Scientist: The target is a ketosteroid isomerase-like protein from Mycolicibacterium.

Its sequence is: MTNIEAARAGYKAFAAGDAEGMQRVWADNIHWWSSEEVQPGGEFTGVGAVMQMLAEIPKHWTSMTVEPTEFIEAGDYVIVRGTQTLTNDKGSAEGKFAHIMKFQDGKCIDAEMHADTAKALKLRG

The starting minibinder is: MSLEEALKLLVKAARGSVEKDDVLPSTKRILSNFADSIEASGNVEELKQVLKSLSGNAGIFLYIAATKYMPPEDAEQTMRMVRSVREE

A model of the two together, with the target as the first chain:
């Protein structure tokens, strides 16, 4: 399985609500950063900490969709571009994202998840 | 455990989350609508259609509810069955 194939599997698992499928892509000691403005966000180490963070999504968003449009391989990195849509009780906001993921031995060891933070903040109010 | 038995446990978990969790009102509505839809289903095929109509977010919300409000082994088995139906 190539790094691009592993990355695609992660996004497919997220879209399907397949929590185990998402975890299979990540190294046990994954280092994760995601935009704090797209709550909950922050910096985490380990699959367990990332899953606890993702479990907080329903406090902030009724829907979070991530639609990748392009996968770019650069050595051990996969850069993914696409559209993220966030929905809460006030409305919806659609913005571009860029995710930078480093792979080792077919597992993601580092994930840097950038979003359109201004649109997220505006929706949050 | 049958799909019907698993979904009865999942409905109980979803309603537990609605009652006890600090989540958005619209998230509570998604979970309640799931529970109501399962309870209104009259056969296995209708149960499967409810599962196939779930958004990915609803799937994750149900996974979270199952891990909080079901015994771990039942939650794991239930969510594998749900995933399997949704992948058909």
């Amino acid at each position: 399985m190539t790094n691009i194939e592993a990355a695609r599997a992660g996004y497919k698992a997220f879209a399907a609500g397949d929590a185990e499928g998402m975890q299979r892509v990540w190294a046990d000691n994954i280092h994760w950063w995601s935009s704090e403005e797209v709550q909950p966000g922050g910096e985490f180490t380990g699959v367990g900490a990332v899953m606890q963070m993702l479990a907080e999504i329903p406090k902030h968003w009724t829907s979070m969709t991530v639609e990748p449009t392009e996968f770019i391989e650069a050595g051990d990195y996969v850069i993914v571009r696409g559209t993220q849509t966030l929905t809460n009780d006030k409305g919806s906001a659609e913005g571009k994202f860029a995710h930078i993921m480093k792979f080792q031995d077919g597992k993601c060891i580092d994930a840097e998840m950038h979003a359109d933070t201004a649109k997220a903040l505006k929706l949050r109010g | 455990m049958s799909l019907e038995e698993a979904l009865k446990l999942l409905v109980k978990a979803a309603r537990g989350s609605v009652e006890k969790d600090d989540v958005l009102p619209s998230t509570k509505r998604i979970l309640s609508n799931f529970a109501d839809s399962i309870e209104a289903s009259g056969n296995v095929e209708e149960l499967k259609q409810v599962l196939k109509s779930l958004s990915g977010n609803a799937g994750i919300f149900l996974y979270i509810a199952a891990t909080k409000y079901m015994p771990p082994e039942d939650a794991e088995q239930t969510m594998r069955m749900v995933r399997s139906v949704r992948e058909e």

All the structures and binding outcomes we discuss are computed predictions, and none is a laboratory measurement.

What does the binder mutation I60->F do?

Colleague: It ranks far better than the start. In helix 4, the binder's I60 lies against the target's F14 and G17, whereas phenylalanine reaches A19, M51 and L54. The larger ring probably fills that hydrophobic patch more fully. This variant becomes the template, the design that further mutations are made on and compared with.

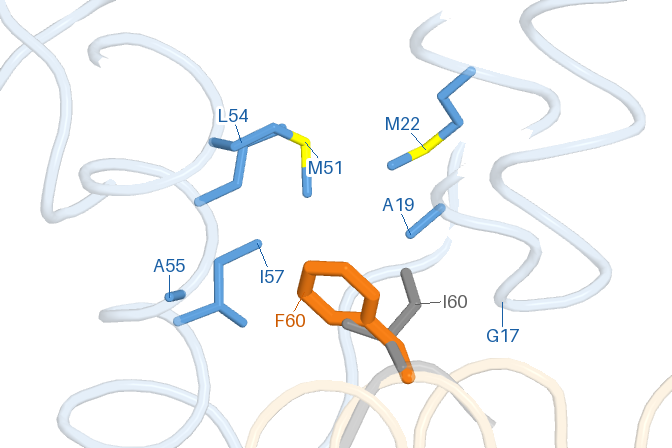
I60->F near the target's A19, M51 and L54, with the old side chain in gray, the new one in orange and target residues in blue. The close-ups each come from a single predicted structure, whose polar contacts are dashed; the discussion ignores those that don't recur across predictions.

Scientist: How does V23->Y/R80->E/R86->P fare?

Colleague: It ranks about level with the template, which stays. In the binder's loop, Y23 keeps the contact with target P58 and adds K59, though its neighbour D22 loses a salt bridge to that lysine. In helix 5, position 80 gives up its salt bridge to target E20, and position 86 its hydrogen bond to the A16 backbone. Either these polar links matter little, or gains offset them.

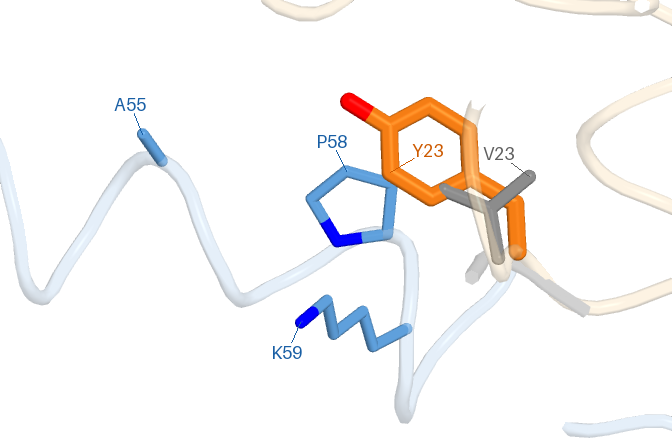
V23->Y beside the target's A55, P58 and K59.

Scientist: And S26->N/F61->Q/Y63->I?

Colleague: That ranks far worse, and the binder cannot be placed reliably on the target. In the template, S26 in helix 2 touches target T62 and hydrogen-bonds to D89. From helix 4, F61 covers target P58 and T62, and Y63 meets A19. Losing both aromatic rings may be costly, but the effects of the three mutations cannot be separated.

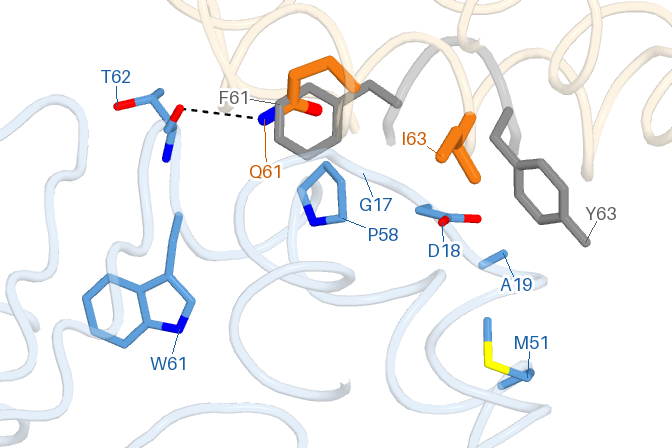
F61->Q and Y63->I, with target residues including A19, P58 and T62.

Scientist: What about L24->V/F61->K/E76->K?

Colleague: It also ranks far worse, with no dependable binding arrangement. The binder's loop residue L24 normally nestles against the target's K59 through T62 and N88. Lysine at 76, in helix 5, removes a negative charge near target E20, but any benefit seems outweighed by shortening L24 and putting a charge in place of F61.

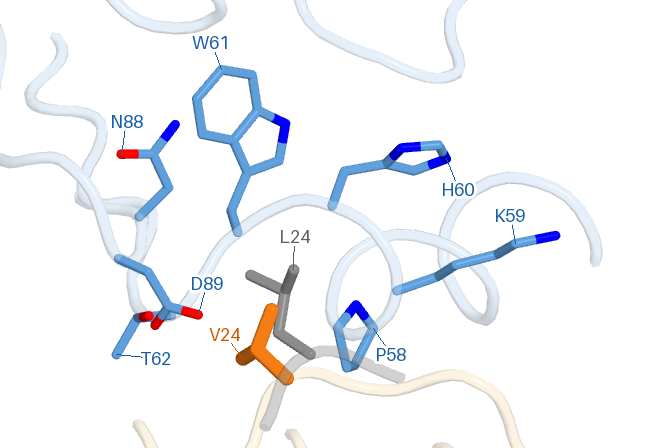
L24->V, from the triple variant, near the target's P58 through T62 and N88.

Scientist: What happens with L24->V alone?

Colleague: By itself it ranks far worse. Valine keeps the backbone hydrogen bond to target P58, but where leucine touches K59, H60, W61, T62 and N88, it reaches only H60. The salt bridge from binder D22 to target K59 goes too. Valine is hydrophobic, yet apparently too short to fill this site.

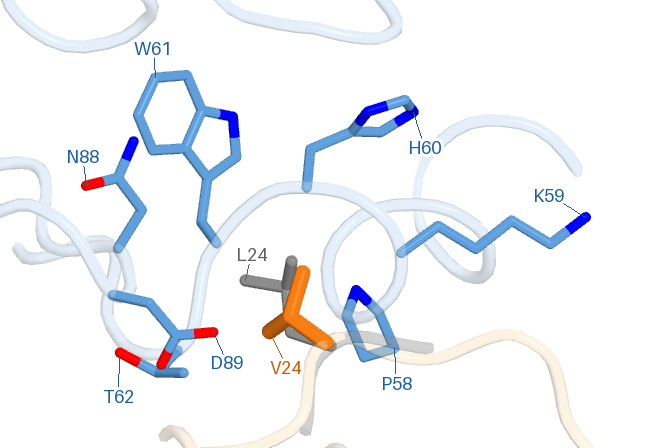
L24->V alone, beside the target's K59, H60, W61 and N88.

Scientist: Where does V23->L/F60->L/R83->K land?

Colleague: Its rank is about the same, so the template is kept. L23 rests on target P58 as valine does. L60 leaves the target's A19, M51 and L54 and only grazes F14, G17 and I57. In helix 5, K83 retains arginine's salt bridge to target D18, loses the one to E20 and sits near the positive R24. The contacts don't explain why these losses cost so little.

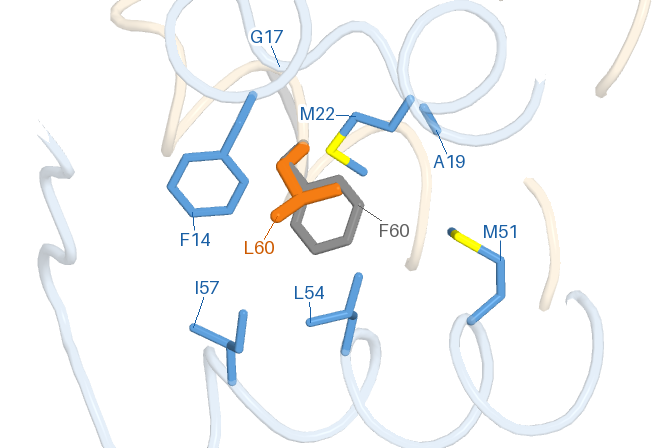
F60->L among the target's F14, G17, A19, M51, L54 and I57.

Scientist: And the combination L24->V/F60->L/R80->W?

Colleague: This one ranks far worse, and its placement is too uncertain to read new contacts. It shrinks two hydrophobic side chains of the binder and removes the arginine that pairs with target E20. L24->V could be enough to explain the drop, given its effect alone, though the others may contribute.

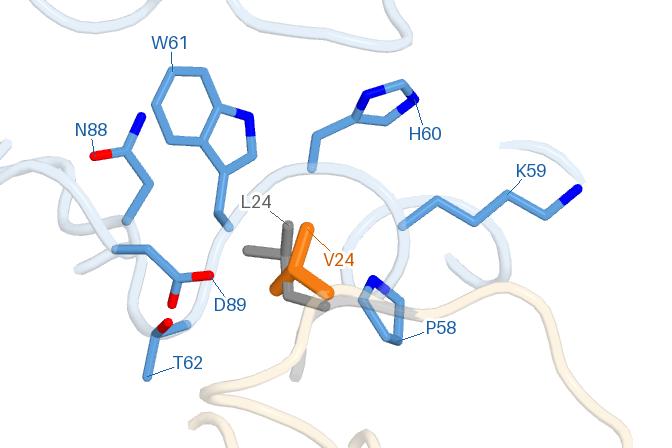
L24->V shown with the target's P58, H60, W61 and N88.

Scientist: What does F60->G do?

Colleague: Glycine ranks far worse. Without a side chain, position 60 abandons the target's A19, M51 and L54 and just brushes G17, presumably leaving the hydrophobic patch uncovered. Elsewhere, binder T27 stops resting on target P58, and binder R80 loses its salt bridge to E20.

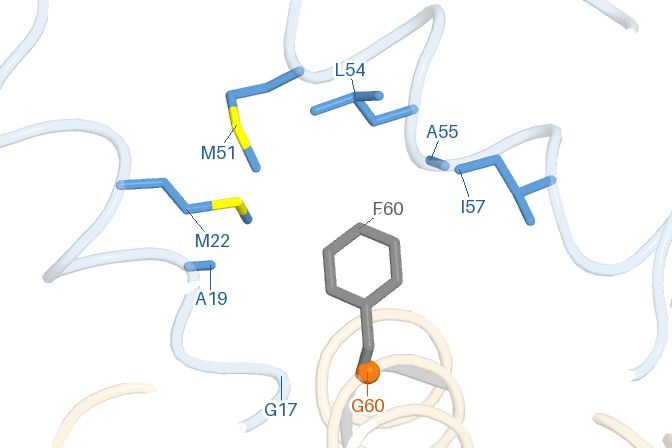
F60->G facing the target's G17, A19, M51 and L54.

Scientist: How about V23->L/E76->L/R83->K?

Colleague: It ranks better, and all three mutations enter the template. L23 still meets target P58. K83 again pairs with target D18, loses E20 and lies near R24. L76 makes only glancing contact with target E20, but no longer sets a negative charge beside it, and binder R80 now lies against E20 as well as pairing with it. Relief of repulsion is a plausible reason, although E76->L is not isolated here.

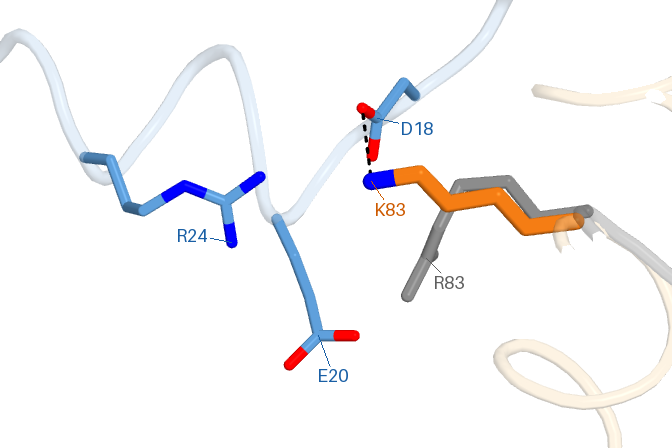
R83->K near the target's D18, E20 and R24.

Scientist: And F60->G on this template?

Colleague: It ranks worse. Once more the ring's contacts with target A19, M51 and L54 give way to a faint touch on G17, and binder T27 no longer leans on target P58. Binder L76 gains contact with target E20, which evidently doesn't make up for the missing ring.

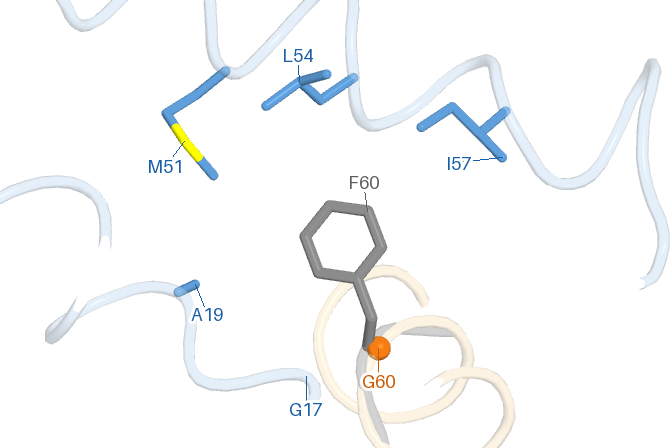
F60->G on the updated template, with the target's G17, A19, M51 and L54.

Scientist: What comes of F61->R?

Colleague: The variant ranks far worse. Phenylalanine lies across target P58 and T62. Arginine still touches P58 and adds hydrogen bonds to the backbone of W61 and T62, but binder L24 loses its backbone bond to P58 and its contact with K59. A charged group here probably unsettles the neighbouring loop and is costly to shield from water.

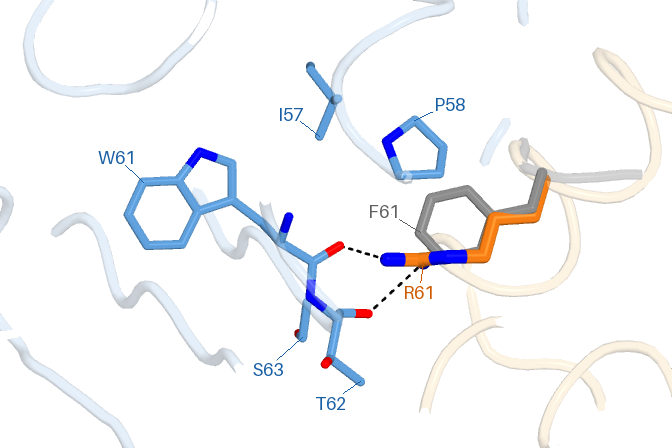
F61->R beside the target's P58, W61 and T62.

Scientist: And F60->N?

Colleague: Asparagine ranks far worse than the template. It hydrogen-bonds to the backbone of target F14 and touches G17, but gives up A19, M51 and L54. A short polar side chain appears to be a poor trade for covering that nonpolar surface, even with a new hydrogen bond.

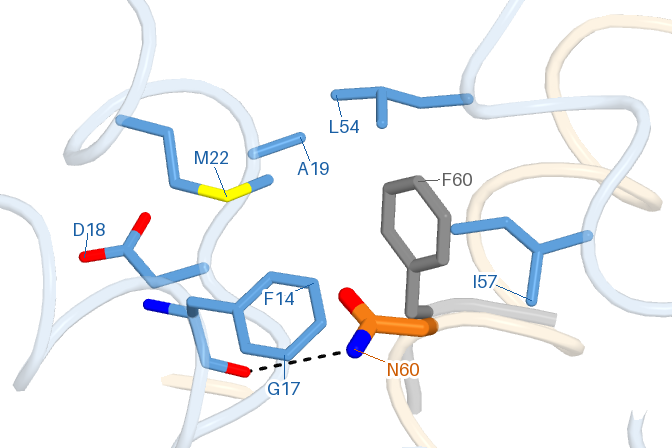
F60->N near the target's F14, G17, A19 and L54.

Scientist: How does I30->K/G56->A/R80->P compare?

Colleague: It ranks far worse. In helix 2, K30 turns a slight touch on target T62 into hydrogen bonding. In helix 4, A56 presses on target A15 and A16, which glycine only skims. P80 loses the salt bridge to target E20. Proline may distort helix 5, or the added methyl may crowd a close approach, but no single mutation can be blamed.

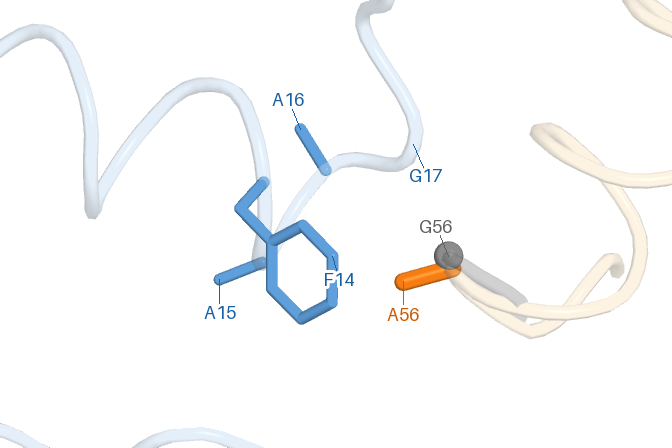
G56->A next to the target's F14, A15, A16 and G17.

Scientist: What is the result for L24->N?

Colleague: It ranks worse. N24 makes backbone hydrogen bonds with target P58 and K59 and also bonds to T62, while binder S26 loses its own bond to T62. Leucine's snug fit against target K59, H60, W61 and N88 is gone. As with valine, the loss of that fit is the likely cost.

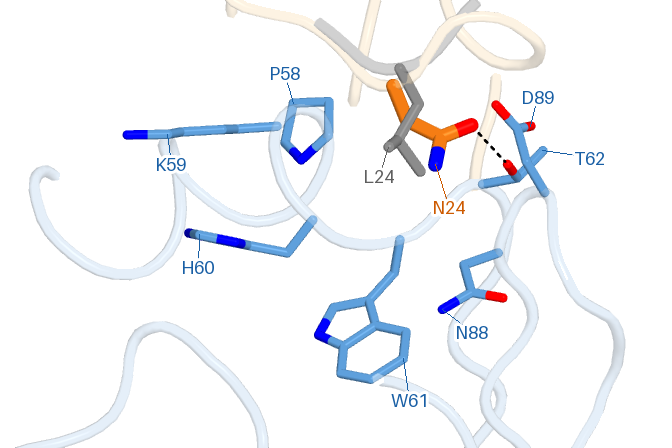
L24->N with the target's P58, K59, T62 and N88.

Scientist: And G59->V?

Colleague: That ranks better and becomes the template. Glycine at this helix 4 position hardly reaches target G17, while valine settles against it. A target glycine leaves its backbone exposed, so a compact nonpolar side chain can plausibly fill the space over it. The gain comes even though binder R86 loses its hydrogen bond to the target's A16 backbone.

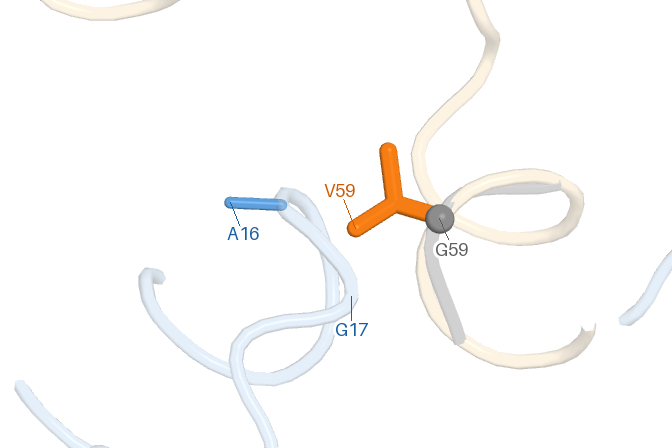
G59->V opposite the target's A16 and G17.

Scientist: What about L24->K/Y63->N/L76->K?

Colleague: Together they rank far worse. K24 touches only target H60 and loses the backbone bond to P58. N63 exchanges contact with target A19 for a hydrogen bond to the G17 backbone, and K76, like leucine, scarcely meets E20. Binder F60 also slips off target A19 and M51. Both main hydrophobic contacts thus look weakened, consistent with the other replacements of L24.

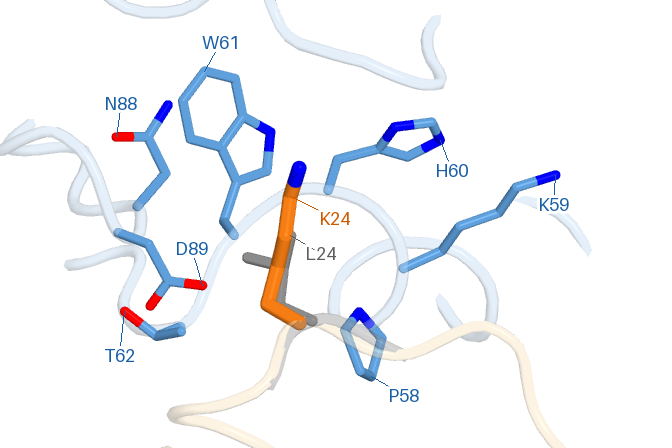
L24->K near the target's P58, H60, W61 and N88.

Scientist: What does L76->F do?

Colleague: The rank is essentially unchanged, and the template keeps leucine. Either side chain only brushes target E20, so a larger hydrophobic group seems to have little to gain here.

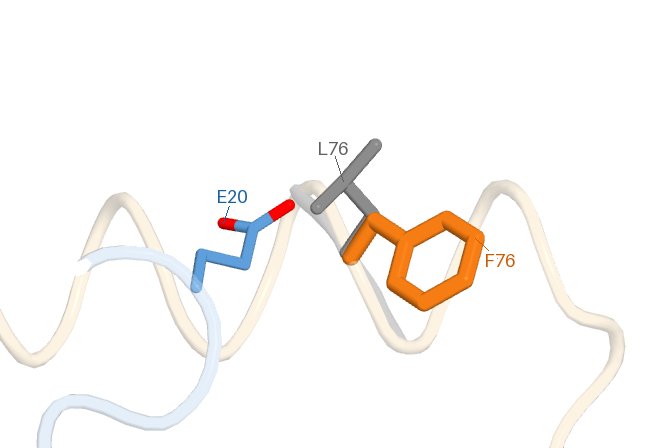
L76->F beside the target's E20.

Scientist: And K68->A?

Colleague: It ranks about even, so it isn't carried forward. Neither lysine nor alanine at this helix 4 position makes lasting contact with the target. The salt bridge between binder D22 and target K59 disappears, which suggests that this pair is dispensable.

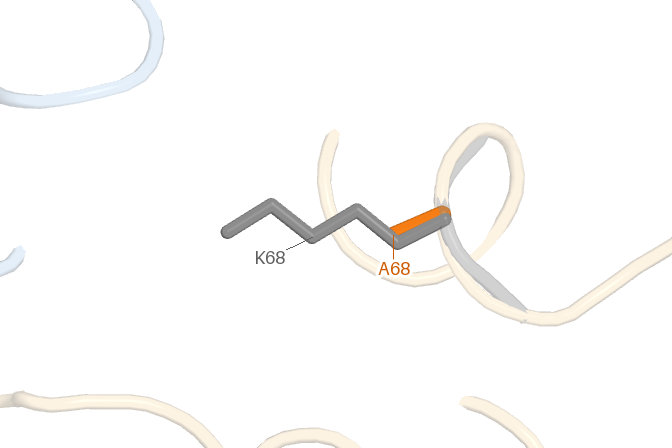
K68->A on the binder, with no target residue near enough to be drawn.

Scientist: How does D22->P/Y63->N/L76->K turn out?

Colleague: It ranks worse. In the loop, P22 still touches target K59 but cannot form a salt bridge. N63 stays against target A19 and bonds to the G17 backbone, while K76 has no stable partner. Binder F60 loses target A19, as in the other variant containing Y63->N and L76->K. Tyrosine may help position that ring, though neither variant isolates its role.

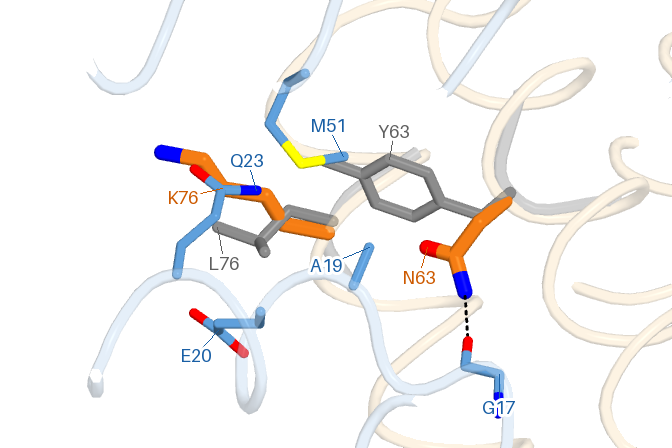
Y63->N and L76->K, with the target's G17, A19 and E20.

Scientist: Which design ranks best overall?

Colleague: The one carrying V23->L/G59->V/I60->F/E76->L/R83->K. It ranks far better than the start, and its interface is predicted with confidence.

Its sequence is: MSLEEALKLLVKAARGSVEKDDLLPSTKRILSNFADSIEASGNVEELKQVLKSLSGNAVFFLYIAATKYMPPEDALQTMRMVKSVREE

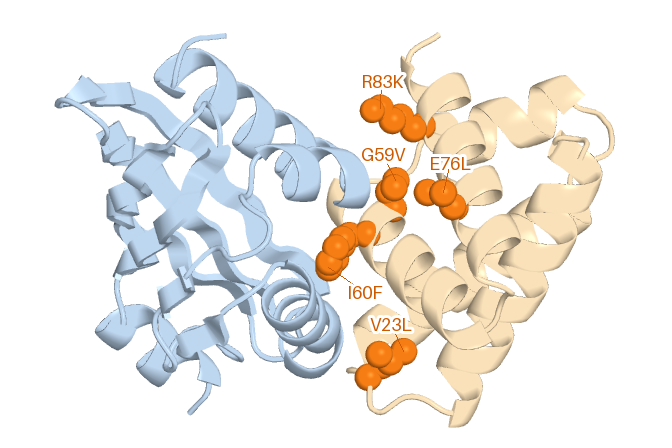
The whole final complex, with the target in pale blue, the binder in pale orange and side chains that differ from the start as orange spheres.

Scientist: So what does this target want from a binder?

Colleague: The predictions favor well-fitted hydrophobic side chains at binder positions 24, 60 and 61. Leucine at 24 fits along the target's K59, H60, W61 and N88 while its backbone bonds to P58. Phenylalanine at 60 covers target A19, M51 and L54, with leucine tolerated in one combination. Phenylalanine at 61 lies over target P58 and T62. Valine at binder position 59 adds a useful contact with target G17.

Around this core, the binder's S26, T27 and N57 supply hydrogen bonds, though their separate worth is untested. Facing the target's acidic D18 and E20, the favored design has positive residues at 80 and 83 and an uncharged one at 76, where leucine and phenylalanine rank alike. Individual salt bridges seem less important than the core.

The predictions argue against shorter or polar residues at binder position 24, glycine or asparagine at 60, and a positive charge at 61. In the single variants, new hydrogen bonds at these three positions never make up for the lost hydrophobic fit.